Engineer: The target is a bacterial RCK C-terminal domain-containing protein.

Target sequence: MKIKTIDIPSVGKRYDITTESNSKFVLIDYFSGLKEIYILKDNQTIGSIKLNNDEANQLAILLSRMFLKDFLEKRIDVIFQSLAIETVKIEEDFKSINKTIEEIKFRTFTRTYIIAIIRNERPLVMPQPSEKILENDILVLLGNIEDIEKAKIYLKNLKT

Starting minibinder: ESPEERISRAARELLEDRGGTVTLEDVVEAFKENFPDFDPNDPDDLLAVAAFFAATELAVRFSQ

This is the structural model for those sequences.
Amino acid sequence: MKIKTIDIPSVGKRYDITTESNSKFVLIDYFSGLKEIYILKDNQTIGSIKLNNDEANQLAILLSRMFLKDFLEKRIDVIFQSLAIETVKIEEDFKSINKTIEEIKFRTFTRTYIIAIIRNERPLVMPQPSEKILENDILVLLGNIEDIEKAKIYLKNLKT
Amino acid sequence: ESPEERISRAARELLEDRGGTVTLEDVVEAFKENFPDFDPNDPDDLLAVAAFFAATELAVRFSQ
């Protein structure tokens, strides 16, 4: 994504944005706290939206929550066709609860990586081996498709 | 050092060194530094590289 920033005296900051798909839009961040987005097609404005500061913050939260799995999968598809990224929610009946990643020897038995734990809507990227797996955690797994399915079962039952 | 420990250490060090502004070139340099014996015919090495790139991309997203 290309971003060009322009300071507009007495008004705010303007961001001219071009996406990889060649979509173009302008974001204006007013000193008042108001945000405006102008959608461009063929260098002409075809629509606009206004967001107050709270609405802009809510939109940013939504965008950041939706993209993690999809973003990572697109990067992995370029490198390796047989690899997958899957999420698994740690439900109350999972035997991995309150055990560390190293204690259960996760990589050894599953040949799968935990590349993130999403806890309290916050990502813990590449958790340390001493990190405990907790109820309601969402684990982001990377591995071969067959291994990921076995890894999900292993997290639930701790049986090889 | 296990592969997961190496990946975790390499990703953490990269983010600490760059303060949250990490380019693709920075990731490639960190890969070469931490996986100098990489064998493209070893499936375990390929998986480790994929995990390293995925983890650093994720870390950059949430640091920016």
């Amino acid at each position: 994504m290309k971003i060009k920033t322009i300071d507009i005296p007495s008004v705010g900051k303007r961001y001219d944005i071009t996406t990889e798909s060649n979509s173009k839009f302008v974001l204006i961040d007013y000193f008042s706290g108001l945000k405006e987005i102008y959608i461009l097609k063929d260098n002409q404005t075809i629509g606009s939206i206004k967001l107050n500061n709270d609405e802009a913050n809510q939109l940013a939260i939504l965008l950041s929550r939706m993209f993690l799995k999809d973003f990572l999968e697109k990067r992995i598809d370029v490198i390796f066709q047989s690899l997958a990224i899957e999420t698994v929610k740690i439900e109350e009946d999972f035997k991995s609860i309150n055990k560390t990643i190293e204690e259960i020897k996760f990589r050894t038995f599953t040949r799968t990586y935990i590349i993130a734990i999403i806890r309290n809507e916050r990502p813990l990227v590449m958790p340390q081996p001493s990190e405990k797996i907790l109820e309601n955690d969402i684990l982001v797994l990377l591995g071969n498709i067959e291994d990921i399915e076995k890894a999900k079962i292993y997290l639930k039952n701790l049986k090889t | 050092e296990s592969p997961e420990e190496r990946i975790s250490r390499a990703a953490r060090e990269l983010l600490e060194d760059r303060g949250g502004t990490v380019t693709l070139e920075d990731v490639v340099e960190a890969f070469k530094e931490n996986f100098p014996d990489f064998d493209p015919n070893d499936p375990d090495d390929l998986l480790a590289v994929a995990a390293f790139f995925a983890a650093t991309e994720l870390a950059v997203r949430f640091s920016q």

Analyst: All structures and changes in binding here are computed, not measured.

Engineer: What happens with binder mutations E4D, E57I and R61N?

Analyst: E4 lies against target R107 and Y113, E57 forms a salt bridge with target R75, and R61 touches target F67 and F71. The modelled interface deteriorates, with no reliable placement for the binder. Shorter side chains or the loss of that charge pair could be responsible.

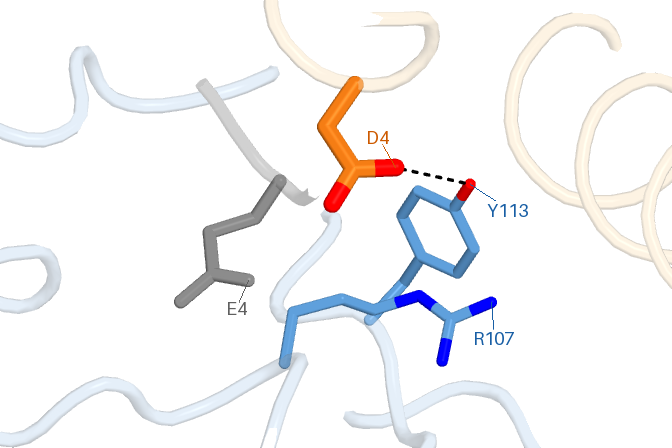
Binder E4D beside target R107 and Y113, with the old side chain gray, the new one orange and target residues blue. Throughout, dashed lines are the polar contacts of just the one model drawn; the description keeps to bonds found in a majority of the models.

Engineer: How about F53Y alone?

Analyst: F53, on the binder's third helix, rests on target I79. The modelled interface holds level, so the starting design remains the current lead. The pose shifts, Y53 meets target I76, and binder R61 leaves target F67. The added hydroxyl seems tolerated.

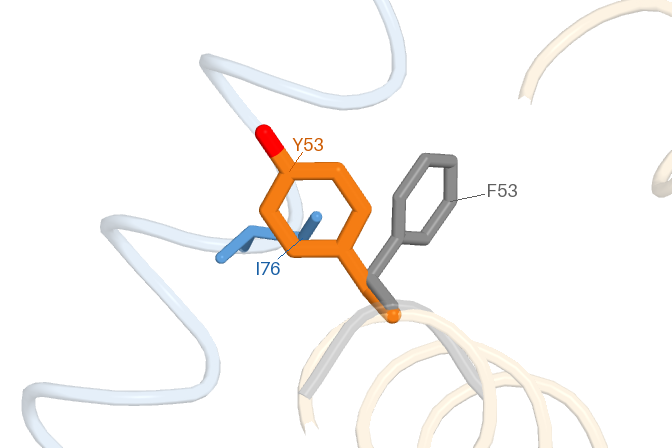
F53Y with target I76.

Engineer: And A59Q?

Analyst: A59 sits against target V125. This candidate's modelled interface deteriorates, and its pose is uncertain. A long polar side chain may fit poorly against that hydrophobic residue.

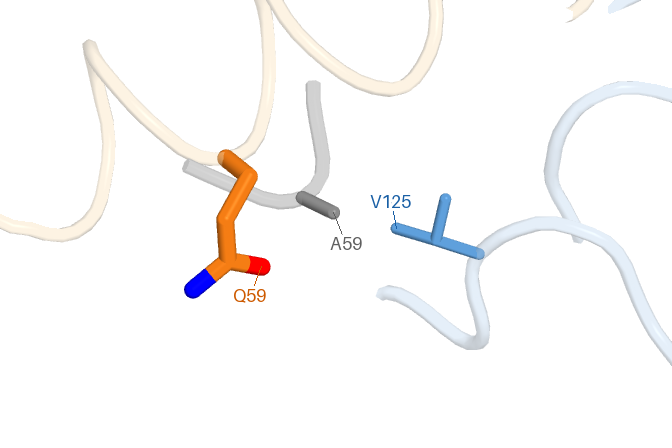
A59Q with target V125.

Engineer: What do L15M, L46E and A51T do together?

Analyst: L15 has no stable target contact, L46 touches target F80, and A51 touches target Y113. The modelled interface deteriorates, leaving no dependable pose. A charge beside F80 or a branched side chain against Y113 could be costly, but the effects cannot be separated.

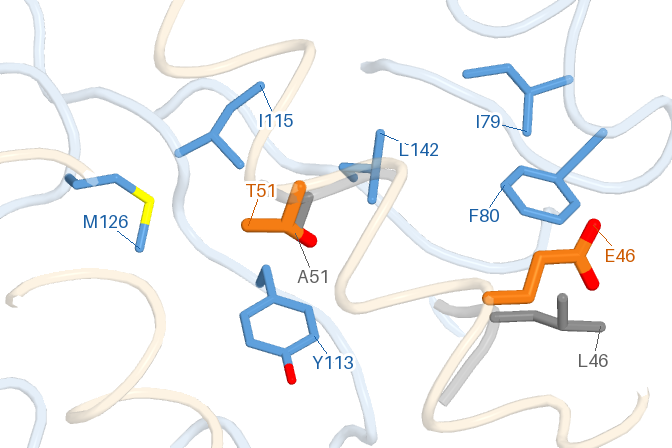
A51T and L46E among target I79, F80, Y113, I115, M126 and L142.

Engineer: Suppose we combine L46V, F53Y and A55V?

Analyst: The original residues contact target F80, I79 and M126, respectively. The modelled interface improves, making this the current lead. V55 reaches target I115 as well as M126, while V46 and Y53 make no consistent contact. Binder E4 also gains target M126, and R61 loses target F67. Valine may fill a hydrophobic space that alanine leaves open, though no candidate isolates it.

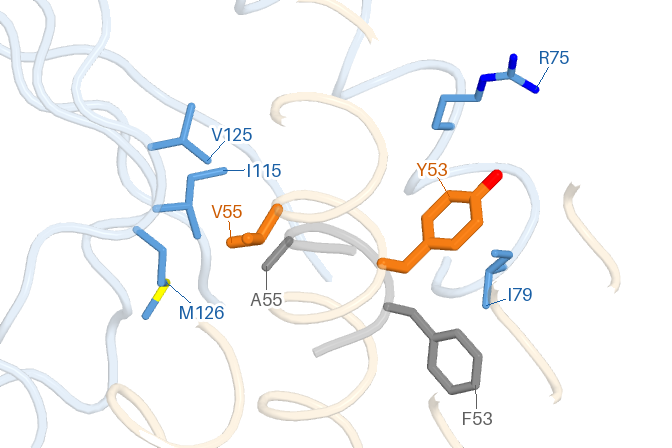
A55V and F53Y near target R75, I79, I115, V125 and M126.

Engineer: From that lead, what about E4S, A50S and E57M?

Analyst: E4 now forms a salt bridge with target R107 and touches Y113 and M126. A50 lies on target F80, and E57 has no lasting contact. The modelled interface deteriorates sharply, and the binder cannot be placed reliably. Serine cannot make the salt bridge at position 4 and adds polarity beside F80 at position 50; either might matter.

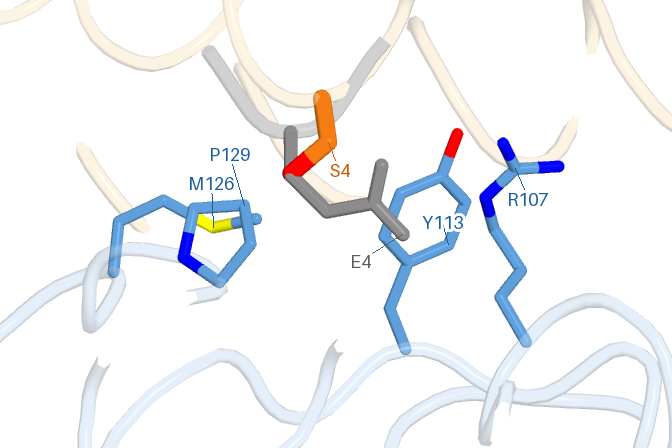
E4S with target R107, Y113, M126 and P129.

Engineer: How do L47I, V49L and A51P fare?

Analyst: L47 nestles among target L83, Y113 and L142, V49 has no regular partner, and A51 meets target Y113. There is a large deterioration in the modelled interface, with no trustworthy pose. Proline lacks the backbone hydrogen a helix needs, so it is a plausible culprit, although the other mutations may contribute.

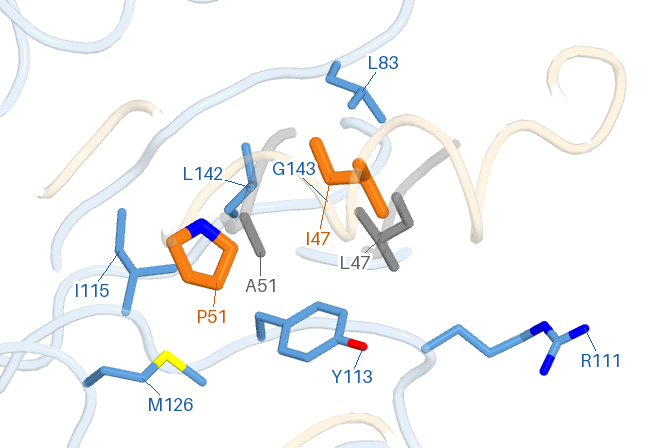
L47I and A51P among target L83, R111, Y113, I115, M126, L142 and G143.

Engineer: And A48F, A50V and R61Y?

Analyst: A48 grazes target Y113, A50 touches target F80, and R61 makes no persistent contact. The modelled interface deteriorates badly, and the pose is unresolved. Enlarging the two alanines may crowd the helix away from the target.

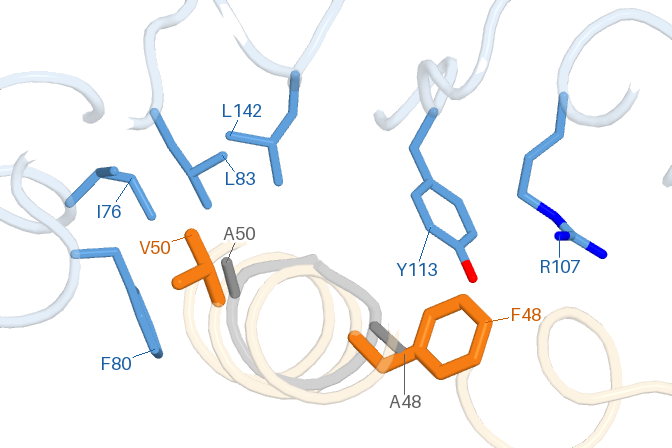
A50V and A48F near target I76, F80, L83, R107, Y113 and L142.

Engineer: What comes of D44N, Y53K and F62Y?

Analyst: D44 forms a salt bridge with target R111, Y53 has no fixed partner, and F62 covers target P123 and V125. Here the modelled interface deteriorates. N44 only brushes target R107, K53 lies on L72, and Y62 keeps P123 alone. The lost salt bridge and reduced hydrophobic contact probably outweigh the new packing.

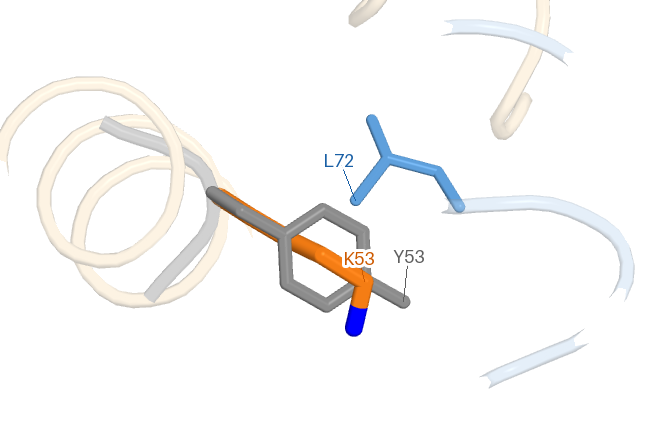
Y53K with target L72.

Engineer: What about V55I by itself?

Analyst: V55 fits against target I115 and M126. With one added carbon, the modelled interface deteriorates severely and no credible pose emerges. Since alanine and valine are both accommodated, the space seems too tight for isoleucine.

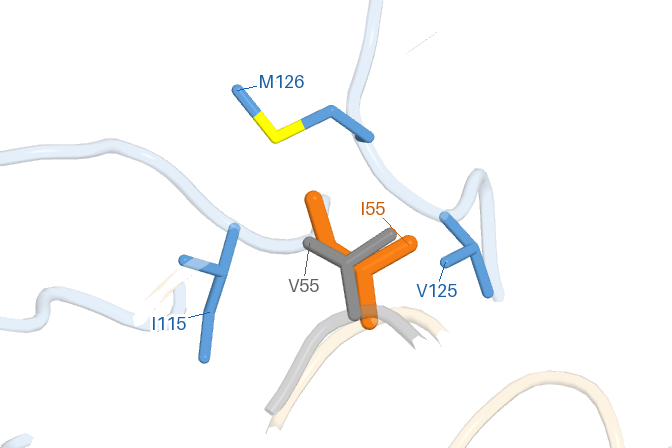
V55I with target I115, V125 and M126.

Engineer: And A48V?

Analyst: A48 only skims target Y113. The modelled interface deteriorates greatly, and the binder's position becomes uncertain. So light a contact explains little, but valine could crowd its neighbours or destabilize the helix.

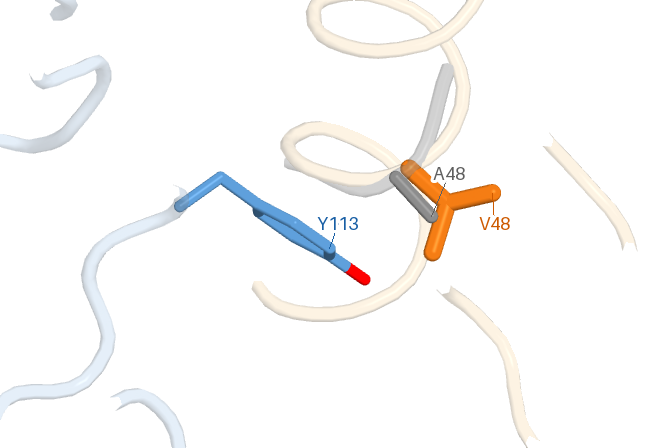
A48V with target Y113.

Engineer: What does E4D do on its own?

Analyst: E4 pairs with target R107 and lies along Y113 and M126. The modelled interface deteriorates steeply, with no firm pose. Aspartate keeps the charge but is one carbon shorter, which suggests that reach matters for the salt bridge and the packing.

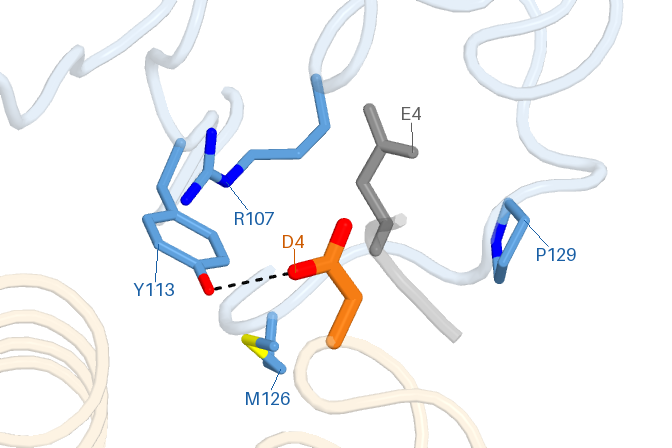
E4D with target R107, Y113, M126 and P129.

Engineer: How about E5D, A48G and F62E?

Analyst: E5 touches target P129, A48 grazes Y113, and F62 rests on P123 and V125. A major deterioration of the modelled interface follows, without a reliable pose. Glycine may loosen the helix, and glutamate would put a charge on a hydrophobic patch, but neither is examined alone.

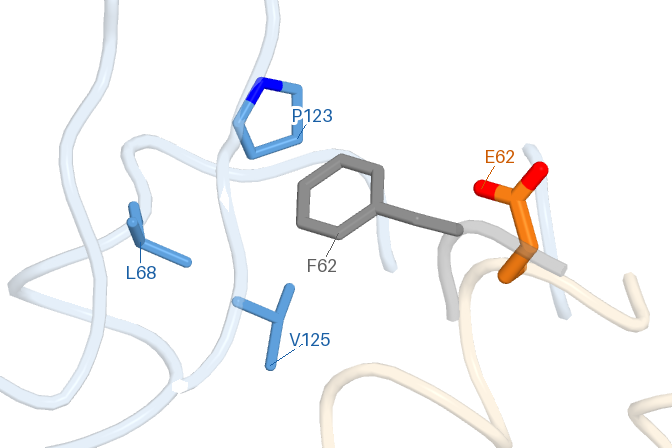
F62E with target L68, P123 and V125.

Engineer: What happens with V49F?

Analyst: V49, on the third helix, has no stable contact with the target. The modelled interface improves, and this candidate becomes the current lead. F49 reaches target L72 and I76. The ring probably spans a gap to the hydrophobic face of that target helix, which valine is too short to cross.

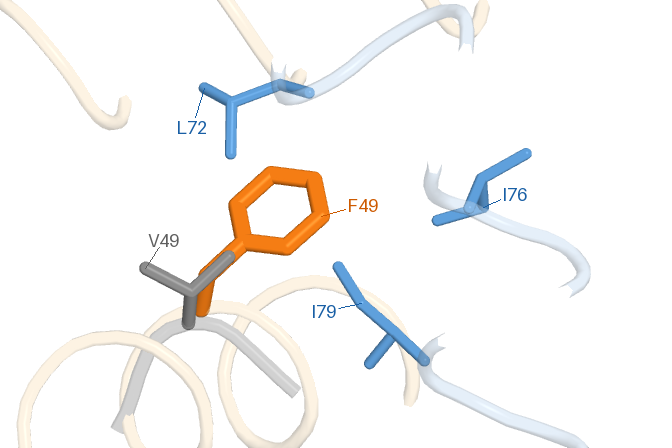
V49F with target L72, I76 and I79.

Engineer: Building on that, what about E5A, E29R and Y53F?

Analyst: E5 touches target P129, E29 has no consistent partner, and Y53 now rests on target F80. The modelled interface deteriorates markedly. A5 keeps P129, R29 finds no steady partner, and F53 loses F80. That loss may contribute, but these contacts hardly explain so large a change.

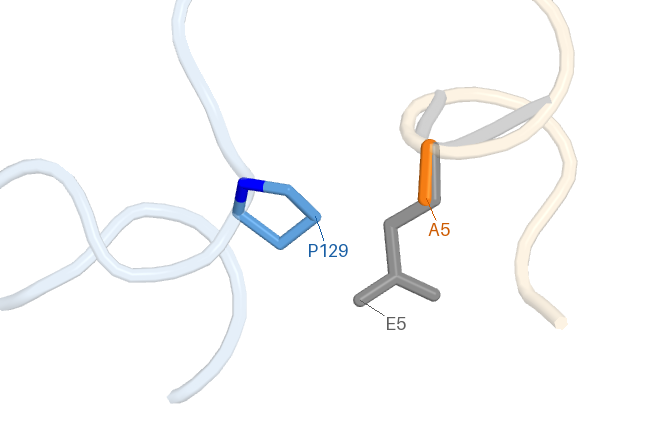
E5A with target P129.

Engineer: And E29D?

Analyst: E29, on the binder's second helix, makes no lasting target contact. The modelled interface is essentially unchanged, so the current lead stays. D29 brushes target K69, while binder F49 gains target I79 and Y53 gains I76. Position 29 seems too peripheral for the shortening to matter.

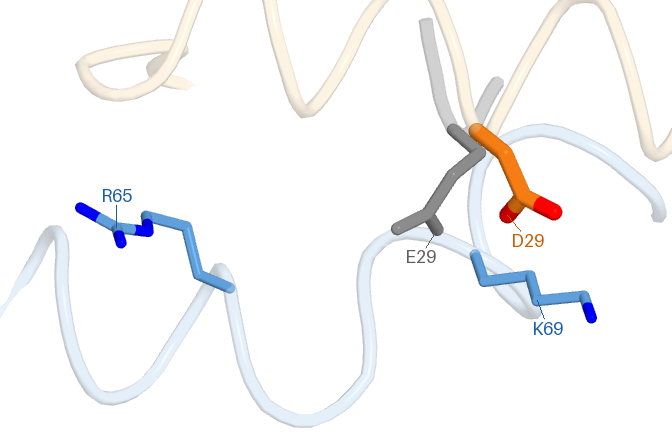
E29D with target R65 and K69.

Engineer: What does reversing a charge with E25R do?

Analyst: E25 sits near target E73, another negative charge. The modelled interface stays about the same, and the mutation is not kept. R25 lies near the positive target K69, so one repulsion apparently replaces another.

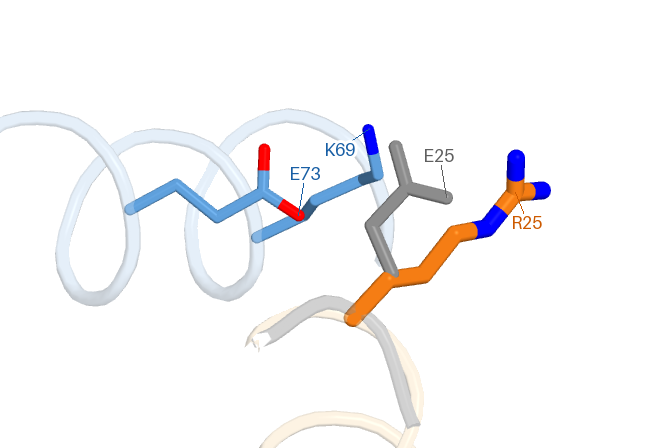
E25R with target K69 and E73.

Engineer: And K32L?

Analyst: K32, also on the second helix, has no regular target partner. The modelled interface improves greatly, giving a new current lead. L32 packs against target R65, L68, K69 and L72. Binder V28 gains target E73, F31 gains L72, and F49 gains I79. Leucine probably suits the two leucines and the hydrocarbon stems of R65 and K69, whose charges would repel lysine, letting the second helix settle closer.

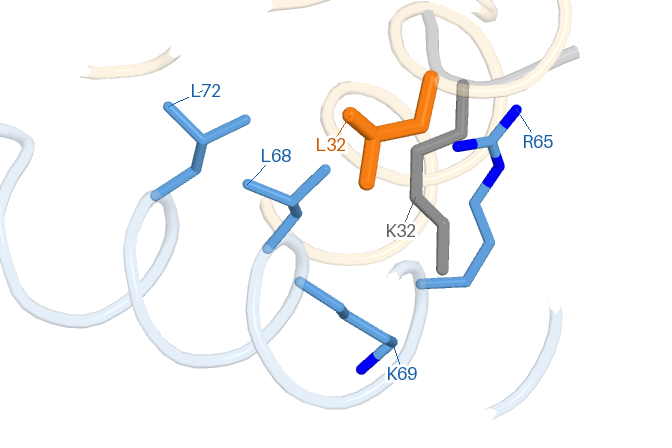
K32L with target R65, L68, K69 and L72.

Engineer: Which design is best overall?

Analyst: That one, carrying K32L, L46V, V49F, F53Y and A55V. Its modelled interface is confidently placed and greatly improved over the start.

Final sequence: ESPEERISRAARELLEDRGGTVTLEDVVEAFLENFPDFDPNDPDDVLAFAAFYAVTELAVRFSQ

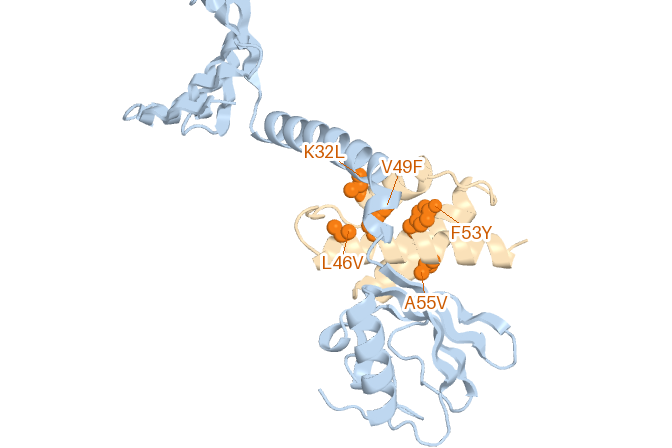
The final complex, with the target pale blue, the binder pale orange and side chains that differ from the start as orange spheres.

Engineer: What does this target want from a binder?

Analyst: The predictions favor hydrophobic coverage of the target helix bearing L68, L72, I76 and I79, supplied by leucine at binder position 32 and phenylalanine at 49, with Y53 against target I76 and F80. On the target's strands, binder L47 covers L83 and Y113, V55 fits I115 and M126, and F62 covers P123 and V125.

They also favor a full-length glutamate at binder position 4 for target R107, and probably aspartate at 44 for target R111. Alanine is preferred at binder positions 48 and 59, and likely at 50 and 51, though those two change only in combinations. The predictions argue against enlarging these alanines or V55, shortening E4, and placing charges on hydrophobic patches or proline within the third helix. The mutations at 25 and 29 that are examined alone offer no predicted gain.